The starting design is an 84-residue minibinder that lays two helices against a mostly helical face of its target, the fructose-1-phosphate phosphatase YqaB from Verrucomicrobiota. Every structure here is predicted, and every binding outcome is computed from those structures rather than measured.

The target: MKLDIPAGDFAGYIFDCDGTLVDTMPLHYRAWDRAMQQAGLKGTLSEELFYSLGGMPTRKVAAVFAQHYGLTIDVDWVFHHKEELFLEMQAEMKVIKPVVDFARKFHGRVPMSVASGGPKPVVKTTLELMHLADLFPVVVTPEDVAHGKPAPDMFLLAAKKMGVPPERCLVFEDAGPGFEAAIAAGMQFVRVPSRVG

The starting binder: GKRERYRRAAKRLRKKAEKARREAREARRELDEFEERSAGGEVGMTREEIEEEIREKKRKLARFLLIANGLEVLIEEEEKLIAQ

Predicted complex (target, then binder):
């Protein structure tokens, strides 16, 4: 994978976590596949369908799968069971090397932050597990702002905490709501491909 | 009904979260004890071996903390559903 880094003199970098710094999507797919099979799916969960739902609220994803396959399921149970399975698989999680190599290259030279849609304790311990926590003293999550992605709030707060004007920030993102948030914040962005495997 | 399913899920998740927190406490103790022994020169290991062992113990600790934190998020969601 090669990143298309725009030309420019950026004074700060803002990174999404899932799908940007860490390659969590294959583990999410495996967790969904297992959970859906345990809920009655015959065969394997469509990979194409799973990836087409990127950016959708996770609870709604379960309902979409049930409707698509004509299954009667307890949507809340399937969602929670899938999340539980995902937690058990996290030891297999890998960094997205081109993004992490970029971040390590600029560590100590340019302020860097994480802005993630996940809960703060989970995001922080994910960074610890992957040996990335020292790179990112600033971590912004939805509990820090009034409106999460696609609103610009988290990216603007990250810029403020880094002491960098928004127009001098570069955002690394993998999903549409993040791209919209970067545009709304007045920031350029790098698209990290959503399927790395 | 739905409330009873959520209550059962929350009980199960709380048990798992307690187990993960116990594992994290043990992993923290193992890390701290190893760091203390290696700083005192009490291990027959090279510097590289010590650094790798510390890295592995830190990974184990972070894994259990992540499991516990993730389960606590799920428990909060179940509790919101029970309250409805």
């Amino acid at each position: 994978m090669k990143l298309d880094i725009p030309a420019g003199d950026f004074a700060g970098y803002i990174f999404d976590c899932d799908g940007t710094l860490v390659d969590t999507m294959p583990l999410h797919y495996r967790a969904w596949d297992r959970a859906m099979q345990q809920a009655g799916l015959k065969g394997t969960l469509s990979e194409e369908l799973f990836y087409s739902l990127g950016g959708m609220p996770t609870r709604k994803v379960a309902a979409v799968f049930a409707q698509h396959y004509g299954l009667t399921i307890d949507v809340d149970w399937v969602f929670h069971h899938k999340e539980e399975l995902f937690l058990e698989m996290q030891a297999e999680m890998k960094v997205i090397k081109p993004v992490v190599d970029f971040a390590r290259k600029f560590h100590g030279r340019v302020p860097m932050s994480v802005a993630s849609g996940g809960p703060k304790p989970v995001v922080k311990t994910t960074l610890e597990l992957m040996h990335l926590a020292d790179l990112f003293p600033v971590v912004v999550t939805p509990e820090d702002v009034a409106h999460g992605k696609p609103a610009p709030d988290m990216f603007l707060l990250a810029a403020k905490k880094m002491g960098v004007p928004p127009e001098r920030c570069l955002v690394f993102e993998d999903a549409g709501p993040g791209f919209e948030a970067a545009i709304a914040a007045g920031m350029q962005f790098v698209r990290v491909p959503s399927r790395v495997g | 009904g739905k409330r009873e399913r959520y209550r059962r899920a929350a009980k199960r998740l709380r048990k798992k979260a307690e187990k993960a927190r116990r594992e994290a406490r043990e992993a923290r103790r193992e890390l701290d004890e190893f760091e203390e022994r290696s700083a005192g020169g009490e291990v027959g290991m090279t510097r590289e071996e010590i650094e790798e062992e510390i890295r592995e113990k830190k990974r184990k600790l972070a894994r259990f903390l992540l499991i516990a934190n993730g389960l606590e998020v799920l428990i909060e969601e179940e509790e919101k559903l029970i309250a409805q």

On the binder's first helix, Arg5 forms a salt bridge with target Asp74, Arg12 with Glu84, and Lys16 with Glu84 and Glu88, while Leu13 rests against Glu84. On its second helix, Ala62, Leu66, Asn69, Leu71, Val73 and Leu74 make a largely nonpolar strip. Beyond them, binder Glu77 pairs with target Arg59, Glu78 hydrogen-bonds to target His80, and Leu81 meets target Asp76.

Do R63V and V73R together make the binder stick better? Its Arg63 only grazes target Ala91 and Leu129, and its Val73 sits against target Pro119. No, predicted binding is far worse. No reliable pose emerges, so we can only infer that a long, charged arginine may suit the proline ring poorly. Either swap could be responsible.

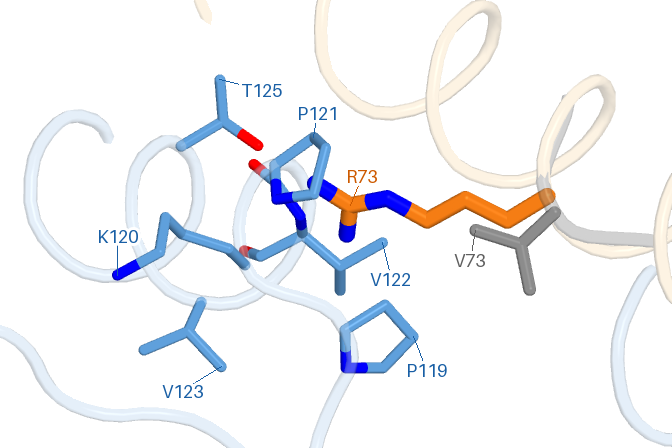
V73R is overlaid on the earlier pose near target Pro119, Pro121 and Val122, with the old side chain gray, the new one orange and target residues blue. In every panel, a dashed line is a polar contact in that particular model; a bond that most other predictions lack is treated as absent in the text.

Would we regret ordering L66N with V73D? Binder Leu66 lies against target Gln90, Val122 and Thr125, and Val73 against target Pro119. Probably, since computed binding falls sharply, and the binder's placement becomes uncertain. Both swaps put polar groups into the nonpolar strip, where shedding their water would plausibly be costly.

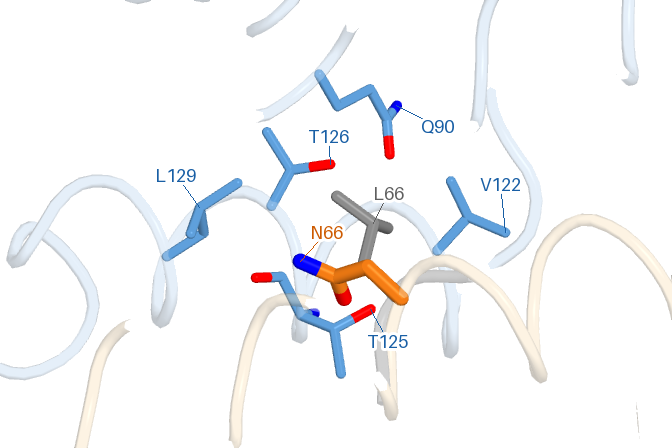
L66N is overlaid on the earlier pose beside target Gln90, Val122 and Thr125.

How do R12K and V73K affect the bound state, given that Arg12 pairs with target Glu84 and Val73 touches target Pro119? It is predicted to be destabilised, with no dependable pose. Lysine keeps the charge at position 12, which casts suspicion on the new charge at 73, though the pair cannot be separated.

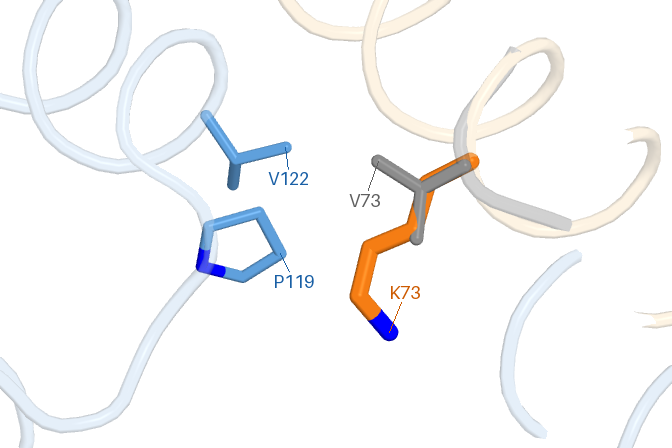
V73K is overlaid on the earlier pose near target Pro119 and Val122.

What does R5M, which replaces the arginine paired with target Asp74, do to affinity? It lowers predicted affinity greatly. Methionine cannot make a salt bridge, but without a trustworthy pose we cannot tell whether that is the cause.

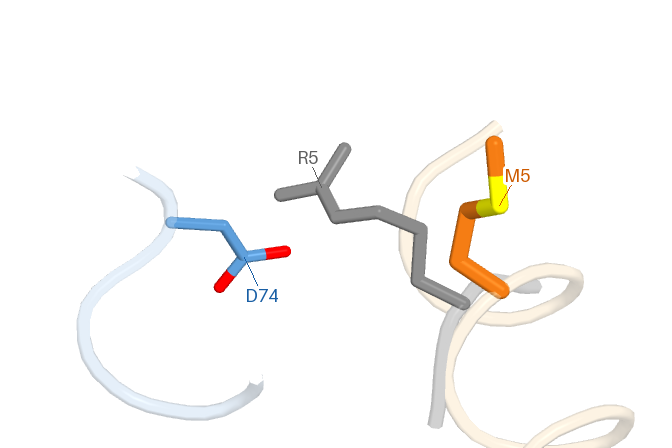
R5M is overlaid on the earlier pose next to target Asp74.

Is R55A likely to harm binding, when binder Arg55 only brushes target His131? Yes, it is predicted to be harmful, and the pose becomes uncertain. So light a contact hardly explains the loss.

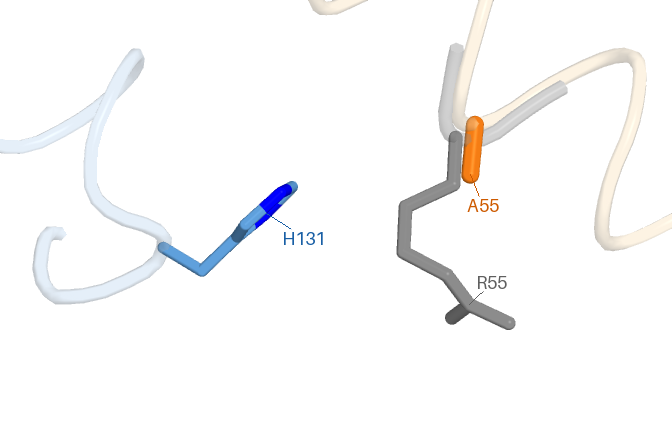
R55A is shown with target His131.

Can you tell what R59L does to affinity? The binder's own Arg59 makes glancing contact with target Leu129 and His131. Computed affinity drops steeply, and no clear placement remains. Perhaps this position needs a charged or water-friendly side chain.

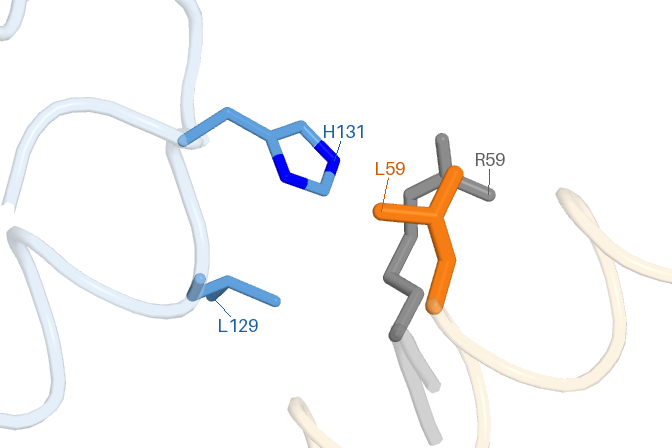
R59L is shown with target Leu129 and His131.

Does E35V help the binder hold on? Glu35, on its first helix, has no lasting contact with the target. No, modelled binding is much worse, with no settled pose. Contacts do not explain this, although valine is a poorer helix former and might disturb the binder's fold.

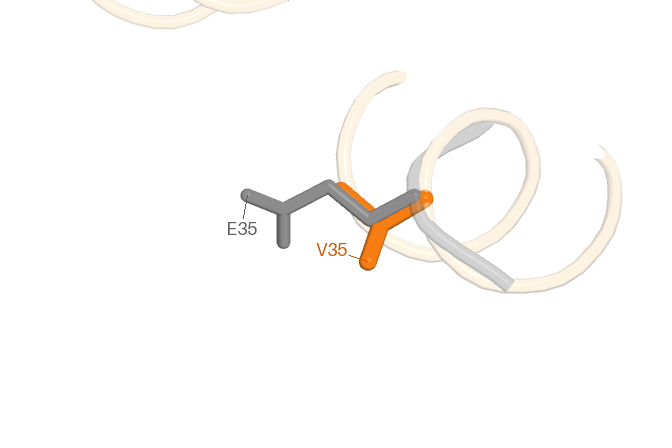
E35V is overlaid on the earlier pose, with no target residue near enough to draw.

Would R59F with L66I be an order to regret? Binder Arg59 skims target Leu129 and His131, while Leu66 nestles against target Gln90, Val122 and Thr125. Probably, as predicted binding is far weaker and the pose unreliable. Isoleucine branches closer to the backbone than leucine and may fit badly, but losing Arg59 could be enough, as R59L suggests.

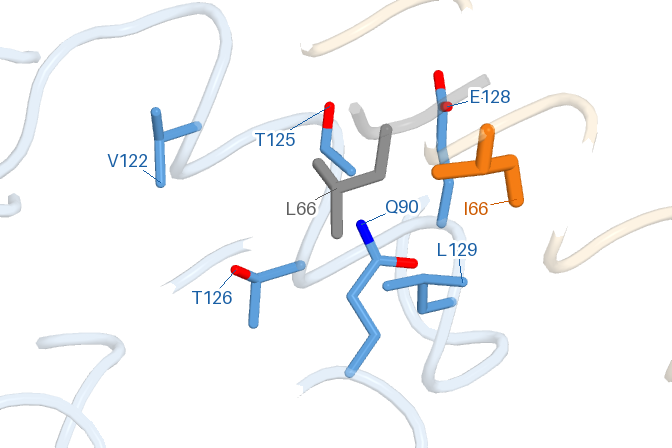
L66I is shown among target Gln90, Val122, Thr125 and Leu129.

How would you describe the impact on the bound state of R5Y, an aromatic ring in place of target Asp74's partner? The modelled complex is strongly destabilised. There is no credible pose to show whether lost charge or added bulk matters. The starting design remains the best design so far.

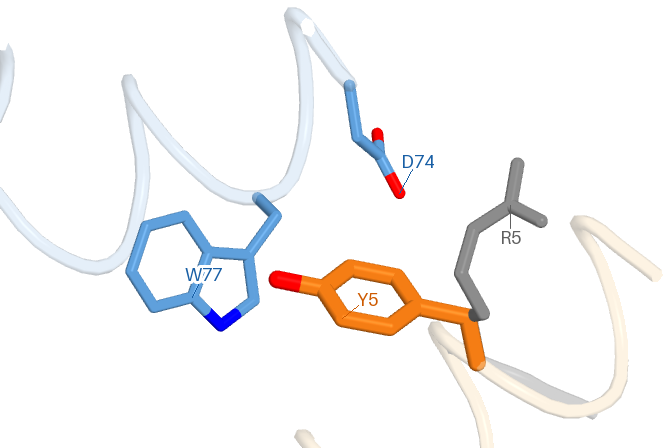
R5Y is overlaid on the earlier pose near target Asp74 and Trp77.

What does L13F do to affinity, where binder Leu13 leans on target Glu84? It raises predicted affinity, and this becomes the best design so far. Phe13 still leans on Glu84. Elsewhere, binder Tyr6 gains contact with target Asp74, and Asn69 loses its hydrogen bond to target Thr125. The broader ring may fill the space better and adjust how the first helix sits.

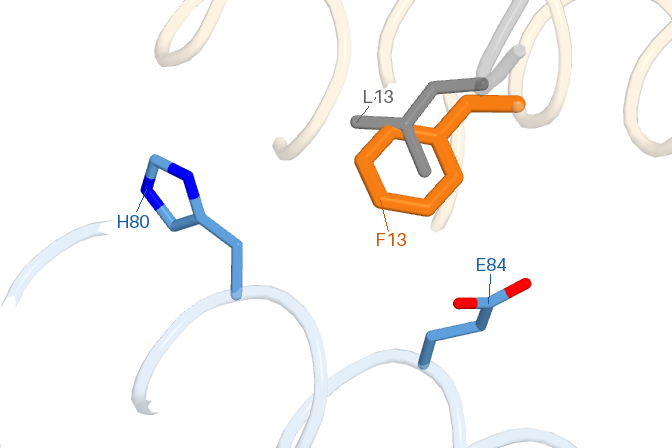
L13F is shown with target His80 and Glu84.

With Phe13 carried forward, is L66T likely to hurt? Binder Leu66 now touches target Met93 as well as Gln90, Val122 and Thr125. Yes, the predicted harm is large, and no convincing pose survives. Threonine is shorter, partly polar and branched near the backbone, so it probably cannot fill leucine's place.

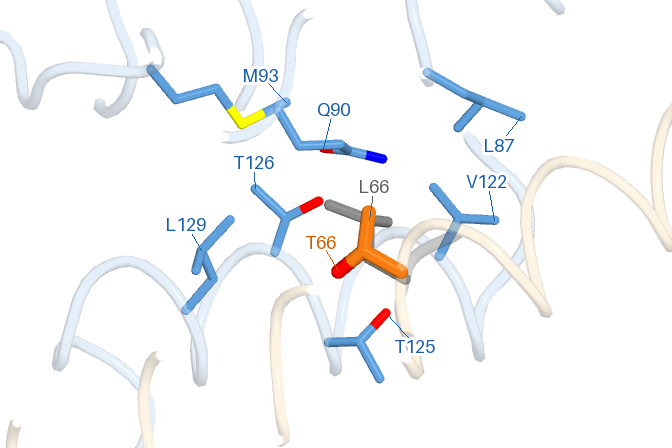
L66T is overlaid on the earlier pose among target Gln90, Met93, Val122 and Thr125.

What would you say L66N alone does to affinity, replacing that same leucine in that same patch? It lowers computed affinity. Asn66 hydrogen-bonds to target Gln90, Thr125, Thr126 and the backbone of Val122. Binder Glu78 and Leu81 gain contacts with target Arg59, but Arg5 comes away from target Trp77, and Tyr6 from target Asp74. New hydrogen bonds largely replace bonds to water, so they may not repay the loss of leucine's packing. Leu66 stays.

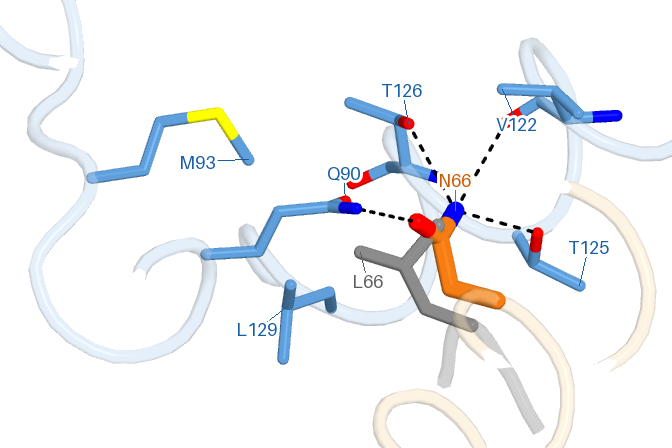
L66N is shown with target Gln90, Val122, Thr125 and Thr126.

Do A9Q and E77D tighten the binder's grip? Its Ala9 has no consistent partner, while its Glu77 pairs with target Arg59 and rests on target His80. Yes, predicted binding improves greatly, and both swaps join Phe13 in the best design so far. Gln9 lies against target Trp77 and hydrogen-bonds to its backbone. Asp77 keeps the salt bridge and hydrogen-bonds to His80, while binder Leu74 loses contact with target Glu84. Longer reach at 9 and a better-placed carboxylate at 77 may both help, but this trial isolates neither.

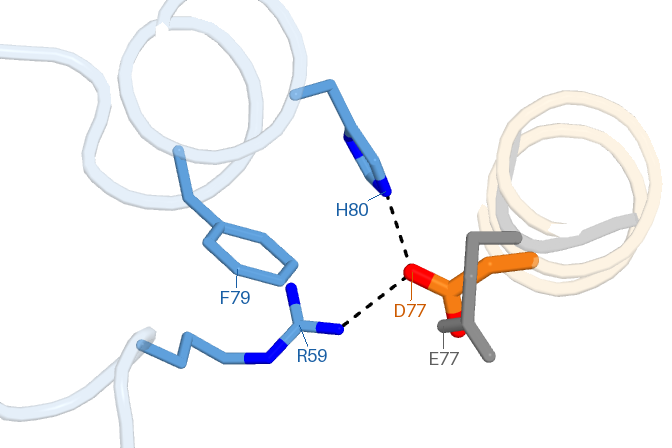
E77D is shown with target Arg59, Phe79 and His80.

Would we be sorry to order F13L, now that binder Phe13 touches both target His80 and Glu84? Probably, because modelled binding worsens. Leu13 reaches only Glu84, and binder Leu66 regains target Met93. The ring's contact with the histidine seems worth having, so Phe13 stays.

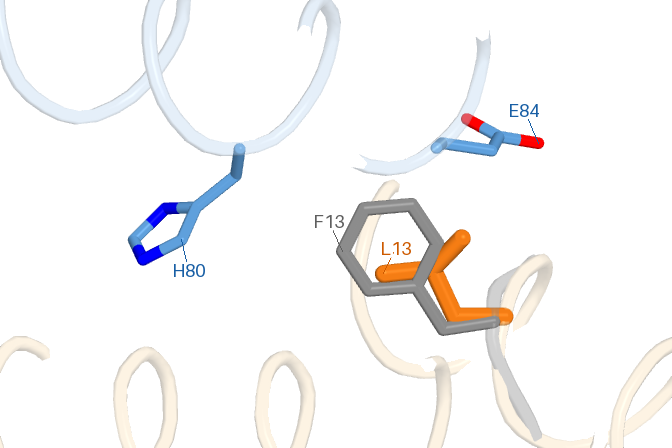
F13L is shown with target His80 and Glu84.

What happens to the bound state with R5D and E78R? Binder Arg5 pairs with target Asp74 and lies on Trp77, while Glu78 hydrogen-bonds to target His80 and presses against it. The predicted complex is heavily destabilised. Asp5 scarcely reaches Trp77, whereas Arg78 keeps both kinds of contact with His80. Repulsion from target Asp74 and lost packing are plausible causes, though the charge reversal at 78 may contribute.

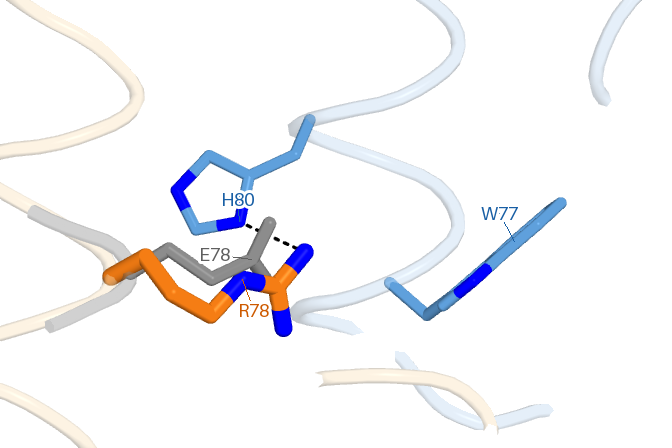
E78R is shown with target Trp77 and His80.

What does R5I do to affinity, given those same contacts with target Asp74 and Trp77? Nothing meaningful: predicted affinity holds steady, and the best design so far keeps Arg5. Ile5 loses the salt bridge but still touches Trp77, so packing appears sufficient here. Methionine and tyrosine were tried before Gln9, Phe13 and Asp77 arrived, so either side-chain shape or the surrounding design could explain the difference.

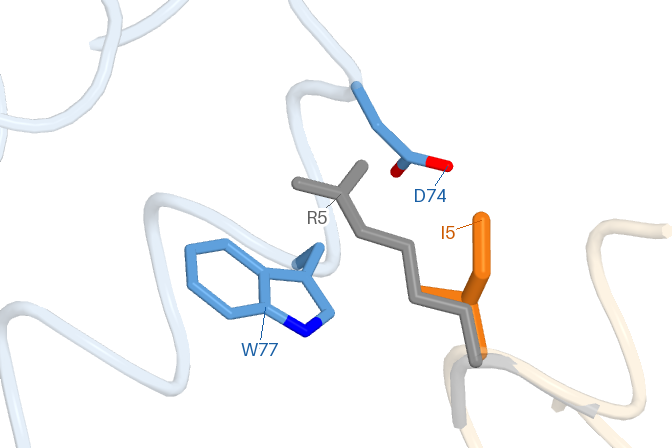
R5I is shown with target Asp74 and Trp77.

Are F13V and L81K likely to damage binding? Binder Phe13 covers target His80 and Glu84, and Leu81 meets target Asp76. Yes, the expected damage is severe. Neither new residue holds a steady contact, so lysine finds no salt bridge with Asp76. Binder Tyr6 also loses target Asp74, and Gln9 its packing against target Trp77. Valine is probably too short to support the first helix, though the blame may be shared.

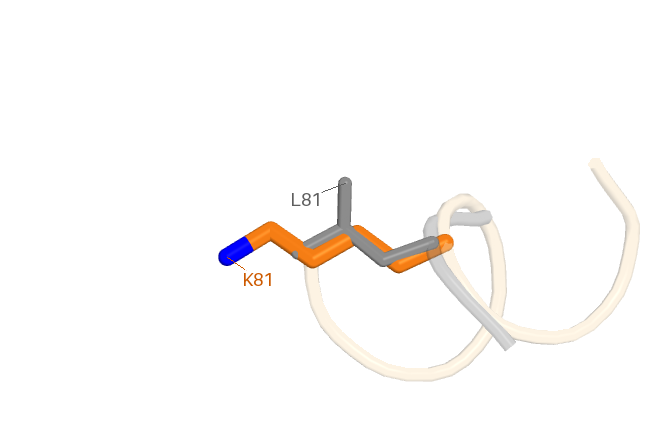
L81K is shown with the old binder overlaid on the new pose and no target residue close enough to draw.

Can you say what K2R and L74F do to affinity? Binder Lys2 just reaches target Asp74, and Leu74 sits against target His80 and Glu83. They lower predicted affinity greatly. Arg2 forms a salt bridge with Asp74, Phe74 extends to target Pro119 and Val122, and binder Tyr6 and Arg63 gain contacts too. Yet binder Asp77 loses its salt bridge to target Arg59. The larger ring may shift the helix at that bridge's expense, although neither swap is tested alone.

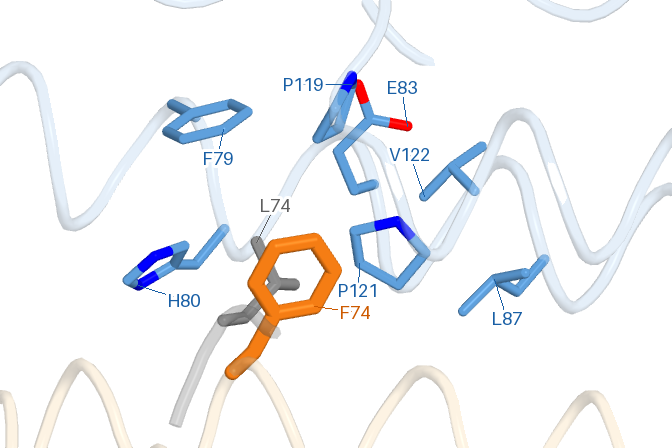
L74F is shown among target His80, Glu83, Pro119 and Val122.

The best design overall carries A9Q, L13F and E77D, and is predicted to bind far better than the start: GKRERYRRQAKRFRKKAEKARREAREARRELDEFEERSAGGEVGMTREEIEEEIREKKRKLARFLLIANGLEVLIEDEEKLIAQ

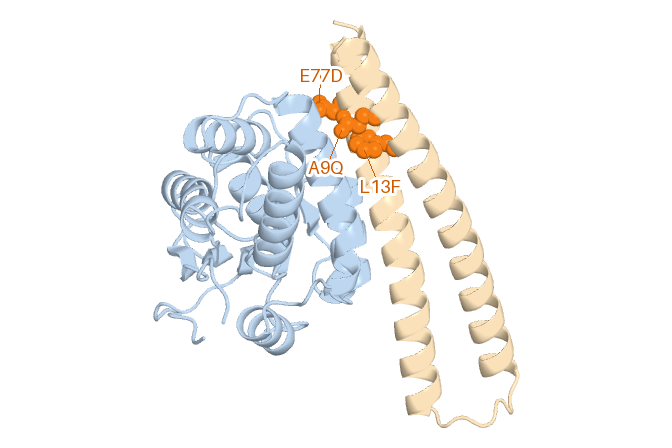
The final complex is shown with the target pale blue, the binder pale orange, and the side chains from A9Q, L13F and E77D as orange spheres.

So what does this target want from a binder? On the first helix, the predictions favor an aromatic ring at 13 over target His80 and Glu84, flanked by Arg12 and Lys16 facing the target's glutamates. They favor glutamine at 9 against target Trp77, together with aspartate at 77 on the second helix, engaging target Arg59 and His80. In that setting, position 5 can be arginine or isoleucine, both of which lie against Trp77.

Along the second helix, they favor leucine at 66 against target Gln90, Val122 and Thr125, and keeping the binder's arginines at 55 and 59. Valine at 73, leucines at 74 and 81 and glutamate at 78 also look worth keeping, though that evidence comes from paired swaps. The predictions disfavor smaller side chains at 13, polar ones at 66, valine at 35, and probably charge at 73, an acid at 5 or extra bulk at 74. They also warn that extra contacts need not mean tighter predicted binding, and that a residue with little contact is not necessarily free to change.